The starting design is a 65-residue minibinder that lays two helices against an Rrf2 family transcriptional regulator from a Deltaproteobacteria bacterium. Every structure and outcome here comes from computational prediction, and none from experiment.

Target: MNIRQGGDMSRPHGAQPMLLTQTAEYALRAMAVLAARWSTGRVTSSQLARDANIPSHYVSKVMRRLVVAGLVDARRGHHGGFRLARAPEEITFMQVLDAVDFQSHEKHCAFGLGACDPDNPCILHPAYSALQDCFFAWAESTTLVSAREQGVDVLPAR

Starting design: DDDDDEDEELAAIAARLAEAFRRLRRLLEEERRRRRGNGRIEGMLERLKRFYRFVMRFMNRSVLQ

The two are predicted to dock like this:
Amino acid sequence: MNIRQGGDMSRPHGAQPMLLTQTAEYALRAMAVLAARWSTGRVTSSQLARDANIPSHYVSKVMRRLVVAGLVDARRGHHGGFRLARAPEEITFMQVLDAVDFQSHEKHCAFGLGACDPDNPCILHPAYSALQDCFFAWAESTTLVSAREQGVDVLPAR
Amino acid sequence: DDDDDEDEELAAIAARLAEAFRRLRRLLEEERRRRRGNGRIEGMLERLKRFYRFVMRFMNRSVLQ
């Protein structure tokens, strides 16, 4: 019944102010898989693509950002793969979002009703801003423990 | 003790997030009615709903409204 969702997912998003970018969403999915697998060992790129439902061509780019940010430990070689660099309770959702520079471009009017500024905000700006503030407050206060408790089945099947 | 305080704070944050989501959704639905046939508003409403469902999967416990 959700045929129209597929159409929108195939289009480039451009520079829209997004509540959650594709890269940020993939990063959160990847980190959730690693959190769920914290006690079982490293996760290969192909396992991550399957378990997190991330297109294979995106996995290396996303994981590189997470490694550079110090959130993921990568090991090369035959038995290599990815794992969290520290325990899930030591990593917040905000740290994951920061690793992919999500916050740096989210201050624009998302609705295309015109430029928003302090003197002429659009009618939706206060509510959008409040939602962003609440989301970031949650992200700062919430660790990957919640993702581990829910397992990989929490992730959307897209 | 410390866990209880953290749980209350997280629940309060989740409640504010849910309220902010509902308020923005309502405003978008009103704008959709004012601008009949505007595909951009429809698209934003769908993205908002998708975002909220995604975040709620990480919060799917007693903190939900």

On the binder's first helix, I13, L17, A20, L24, L27 and L28 follow a mostly hydrophobic stretch of the target from W138 to L124 and the loop residue F111. On the second, M44 meets target F111, while L48, F51, F54, V55 and F58 cover a surface that includes target L19, L20, L28, F93, F135 and W138. Binder R50 and R61 form salt bridges with target E25 and E149, respectively. Each variant is built on the running best, initially this design, and compared with it.

## Variant 1: L27A

Binder L27, on the first helix, rests against target L124. The modeled complex suggests that L27A leaves binding about the same. Alanine only grazes L124, so the leucine's packing appears to contribute little. The substitution is not kept.

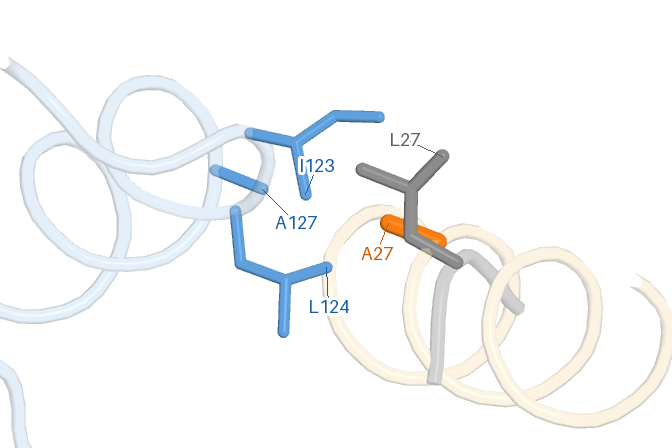
L27A beside target I123, L124 and A127, with the old side chain gray, the new one orange and target residues blue. Throughout, dashed lines are the polar contacts of just the one model drawn; the discussion ignores those that don't recur across predictions.

## Variant 2: L27E, R47M and R50E

Along with L27, this variant changes two arginines on the binder's second helix: R47, which brushes target Q16 and M18, and R50, which pairs with target E25 but also lies near the positive R29. Predicted affinity falls, and the starting design remains the running best.

M47 packs on target M18, but E27 skims the hydrophobic I123, L124 and A127, and E50 finds no lasting partner. Elsewhere, the first helix gains some packing while binder F51 loses target L131. The lost salt bridge or the charge beside a nonpolar surface could be responsible, but their effects cannot be separated.

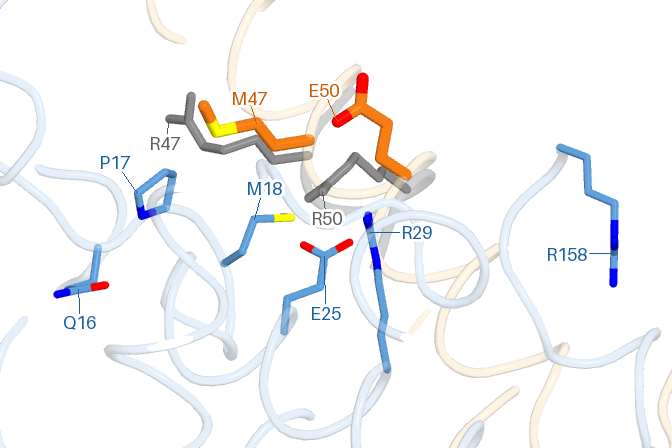
R47M and R50E with target Q16, P17, M18, E25, R29 and R158.

## Variant 3: R16W

Binder R16, on the first helix, makes only glancing contact with target C134. R16W brings a predicted loss in affinity and is set aside. The tryptophan packs on target C134 and A137, yet binder L27 loses its contact with L124. The bulky ring may unsettle the helix's fit, so that a local gain costs packing further along.

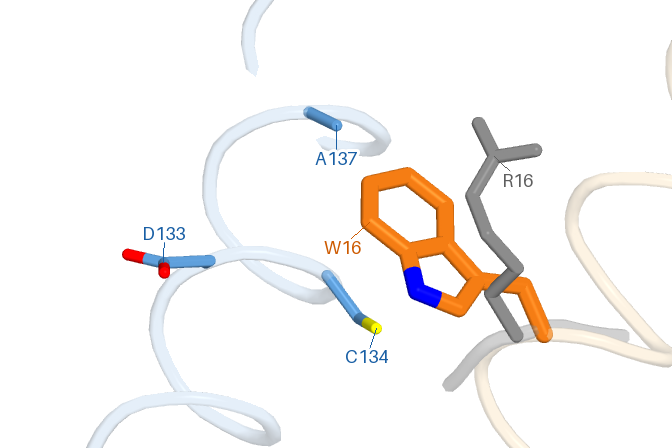
R16W with target D133, C134 and A137.

## Variant 4: F21Y, L24A and M44F

Binder F21 lightly touches target L131, L24 sits against F111, A127 and Y128, and M44 also meets F111. With all three replaced, predicted binding drops sharply, and the variant is discarded.

Y21 and F44 keep roughly their predecessors' contacts, whereas A24 only brushes target A127 and L131. Removing the leucine's bulk from this hydrophobic patch is a plausible cause, although the other substitutions may share in the loss.

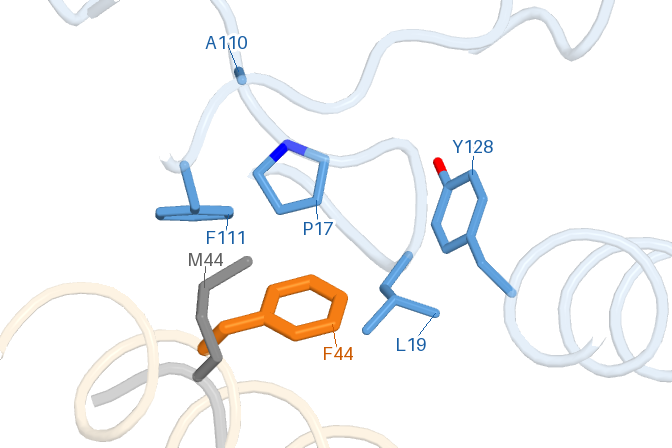
M44F with target P17, L19, A110, F111 and Y128.

## Variant 5: L17S, L24M and R53L

Binder L17 lies against target C134 and F135, L24 occupies the patch around Y128, and R53, on the second helix, has no regular partner. Predicted affinity is severely compromised, so the running best stands.

The model cannot place this binder with confidence, leaving no new contacts to interpret. A small polar serine would be a poor replacement for leucine against F135, but that is an inference from chemistry, and none of the substitutions is tested alone.

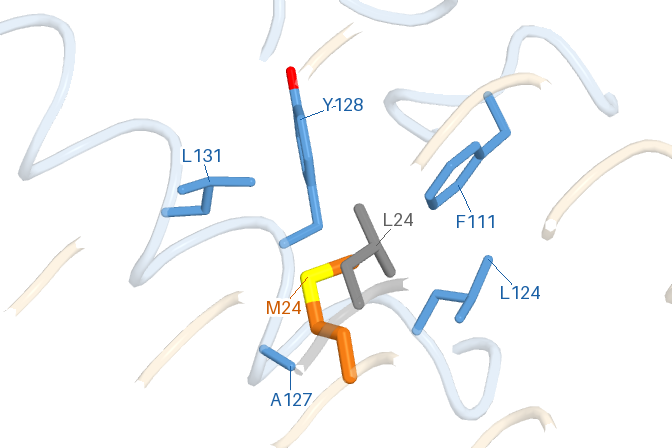
L24M with target F111, L124, A127, Y128 and L131.

## Variant 6: E46R

Binder E46, on the second helix, makes no persistent contact with the target. The modeled complex suggests that reversing its charge has little effect on binding. Arginine finds no partner either, which probably explains the indifference, and E46 stays.

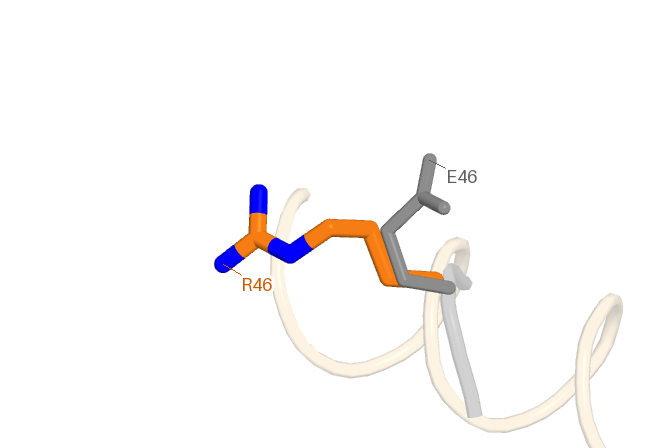
E46R, with no target residue near enough to be drawn.

## Variant 7: R47S

Binder R47 grazes Q16 and M18 in a loop near the target's N terminus. For R47S, predicted affinity stays level. Serine just reaches target P17, apparently trading one marginal contact for another. The starting design is still the running best.

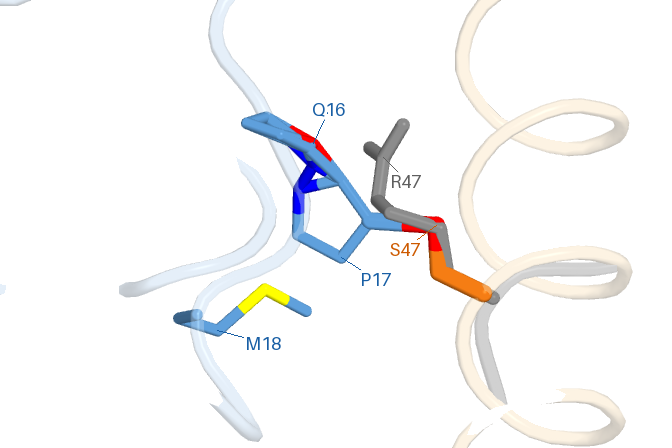
R47S with target Q16, P17 and M18.

## Variant 8: F51D

Binder F51, in the middle of the second helix, packs against target L19, L20, L131 and F135. F51D gives a predicted gain in affinity and becomes the running best.

The aspartate hydrogen-bonds to the backbone of target L19 and still packs against that residue. The binder also shifts, bringing its L17 onto target W138, A20 onto C134 and F21 onto L19. Replacing an interface aromatic with a charge is usually costly, but a loop can offer free backbone groups to a short polar side chain. That bond, together with room for the first helix to settle, may outweigh the lost ring.

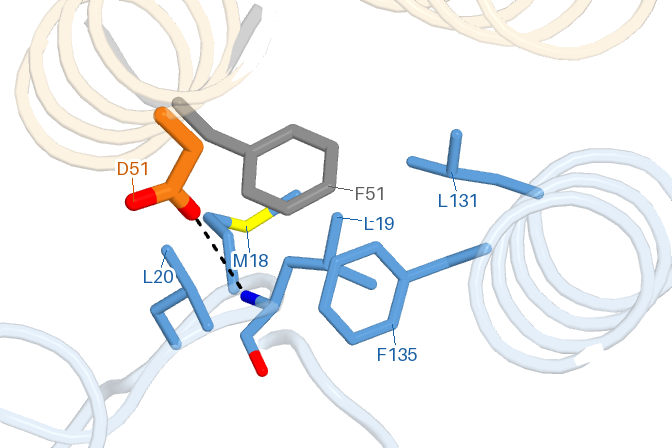
F51D with target M18, L19, L20, L131 and F135.

## Variant 9: L24F

In the running best, binder L24 contacts target A127 and Y128. With L24F, predicted binding is essentially flat. Phenylalanine keeps both contacts and adds target M18 and L131 as the binder shifts again. The site seems to accommodate the ring without rewarding it, and leucine is retained.

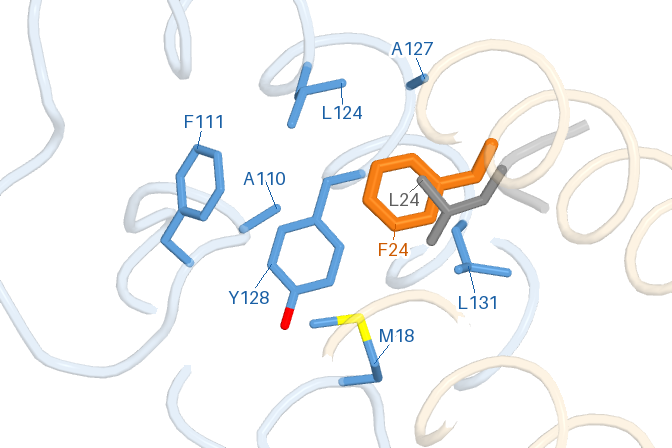
L24F with target M18, F111, L124, A127, Y128 and L131.

## Variant 10: R23E, N38S and R57L

Binder R23 is on the first helix, N38 in the connecting loop and R57 near the end of the second helix. None has a steady target contact in the running best. Predicted affinity improves, and all three substitutions are carried forward with F51D.

L57 packs on target P156, E23 brushes A127, and S38 remains unengaged. The binder repositions so that its F58 reaches target V152. Binder R50 leaves both the E25 salt bridge and the like-charged R29 to lie against target R158, another positive residue, and R47 loses its packing on Q16. Better hydrophobic coverage of the target's C-terminal loop is a reasonable explanation, though L57 cannot be credited alone.

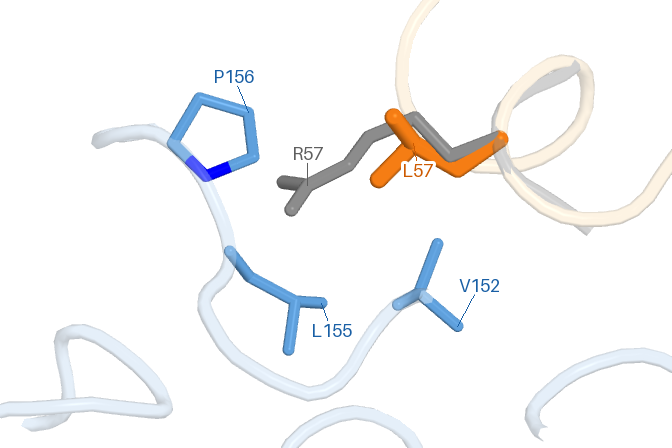
R57L with target V152, L155 and P156.

## Variant 11: I13Y, L24W and N60E

Binder I13 packs on target A137 and W138, and L24 on L124, A127 and Y128. N60, just past the second helix, grazes target Q150. The modeled complex suggests that this combination greatly loosens binding, and it is dropped.

No reliable binding arrangement emerges. Two larger aromatics on one helical face may overcrowd the interface, but there are no contacts to confirm this or to exclude a role for N60E.

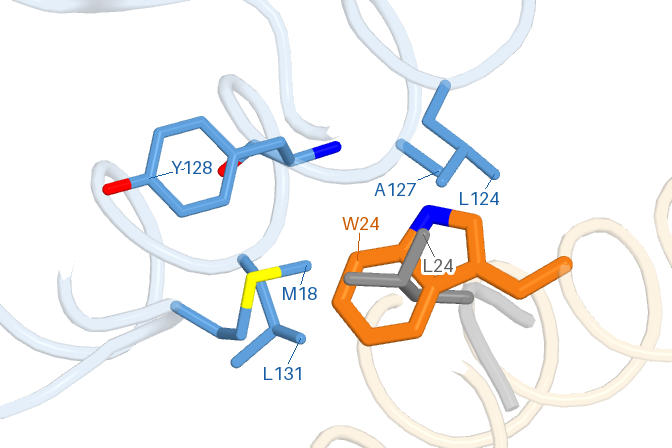
L24W with target M18, L124, A127, Y128 and L131.

## Variant 12: R40E

Binder R40, at the start of the second helix, hydrogen-bonds to the backbone of target F111. For R40E, predicted affinity holds about level. Glutamate loses the bond and forms no stable replacement, suggesting that this peripheral interaction is worth little, perhaps because water can substitute for it. R40 is retained.

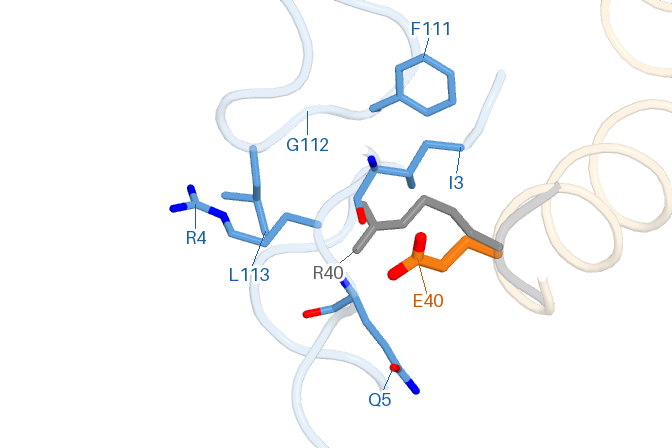
R40E with target R4, F111, G112 and L113.

## Variant 13: E31Q, R47S and R53A

Binder E31, late in the first helix, and R53 have no consistent target partners. R47 now hydrogen-bonds to the backbone of target Q16 and packs on P17 and M18. The variant shows no clear change in predicted affinity and is not adopted.

S47 bonds to the backbone of M18 and packs against it, Q31 grazes target I123 and L124, and A53 stays out of contact. Binder M44 also gains target L113. These small exchanges at the margins appear to add up to little.

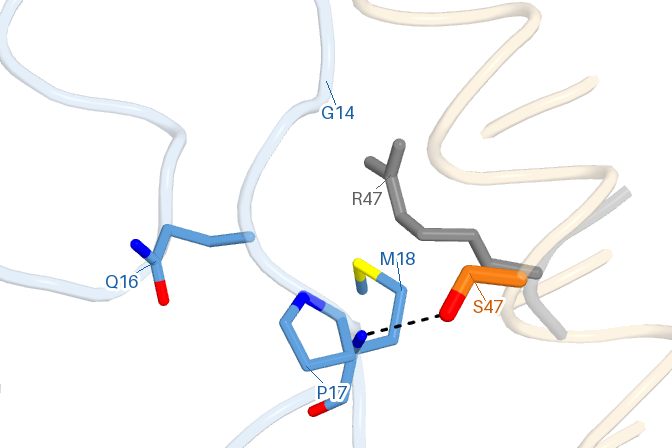
R47S with target G14, Q16, P17 and M18.

## Variant 14: E6R, E31Q and V55L

Binder E6 and E31, toward opposite ends of the first helix, lack steady contacts, while V55 sits against target F135 and W138. Predicted binding is about unchanged, as is the running best.

L55 packs on the same two aromatics, R6 stays free, and Q31 barely reaches target I123. Binder I13 loses target A137. Leucine seems to do the same job as valine, with no evident benefit from its extra size.

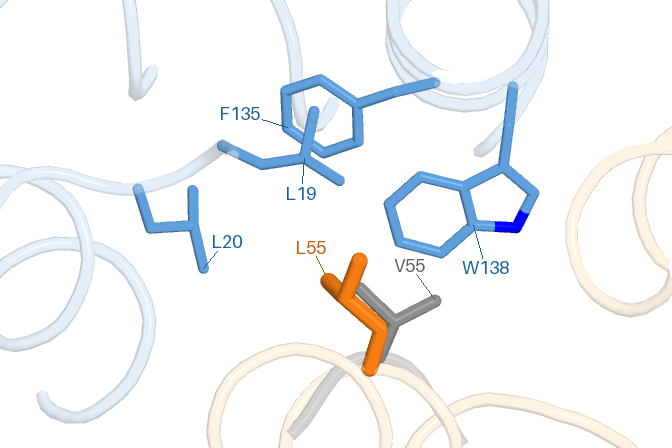
V55L with target L19, L20, F135 and W138.

## Variant 15: R47S

This time R47S is made alone on the running best, where the arginine bonds to the backbone of target Q16 and lies along P17 and M18. Predicted affinity is essentially unaltered. Serine again bonds to the M18 backbone and packs on that residue, so one backbone hydrogen bond probably compensates for the other. R47 stays.

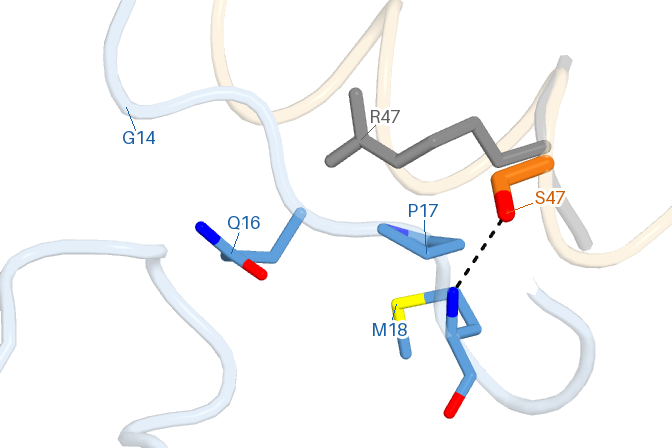
R47S with target G14, Q16, P17 and M18.

## Variant 16: R61P

Binder R61, in the tail after the second helix, no longer has its original salt bridge or any other steady contact. The modeled complex suggests that R61P makes little difference to binding. Proline only skims target Q150, and its rigidity is presumably tolerated outside the helix. The substitution is not kept.

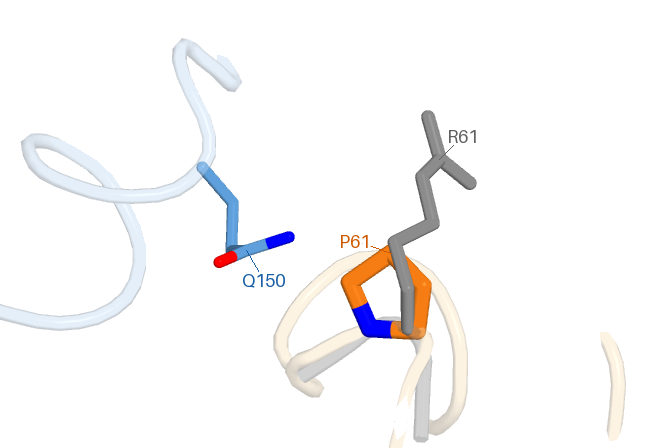
R61P beside target Q150.

## What the target wants from a binder

The best design overall is variant 10, which carries R23E, N38S, F51D and R57L. Its interface is modeled with confidence, and it is predicted to bind far better than the starting design.

Final design: DDDDDEDEELAAIAARLAEAFRELRRLLEEERRRRRGSGRIEGMLERLKRDYRFVMLFMNRSVLQ

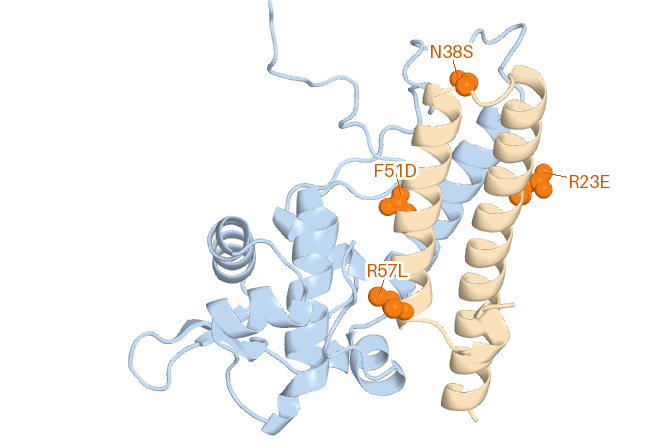
The final complex, with the target pale blue, the binder pale orange and side chains that differ from the start as orange spheres.

The predictions favor two hydrophobic helical faces. On the first, binder I13, L17, A20, F21 and L24 cover the target surface running from W138 to L124, with aliphatic side chains doing most of the packing. Position 24 accepts leucine or phenylalanine. On the second, binder F54 lies against target L20, E25, L28 and R29, and F58 against A32, F93, W138, A147 and V152. These aromatics are never varied, so the case for them rests on contacts alone. Binder V55 and M59 also pack on target W138.

The best-supported preference is aspartate over phenylalanine at binder position 51, where it can bond to the backbone of target L19. Leucine at 57, against target P156, is favored as part of a combination. Binder positions 27, 40, 46, 47 and 61 each tolerate a substitution, and neither starting salt bridge survives in the final design.

The predictions argue against tryptophan at binder position 16 and against combining L27E, R47M and R50E. Above all, they discourage reworking the first helix's contact face with much smaller, polar or very bulky residues: every large loss combines a change at 24 with one at 13, 17 or 21, although no single substitution can be blamed.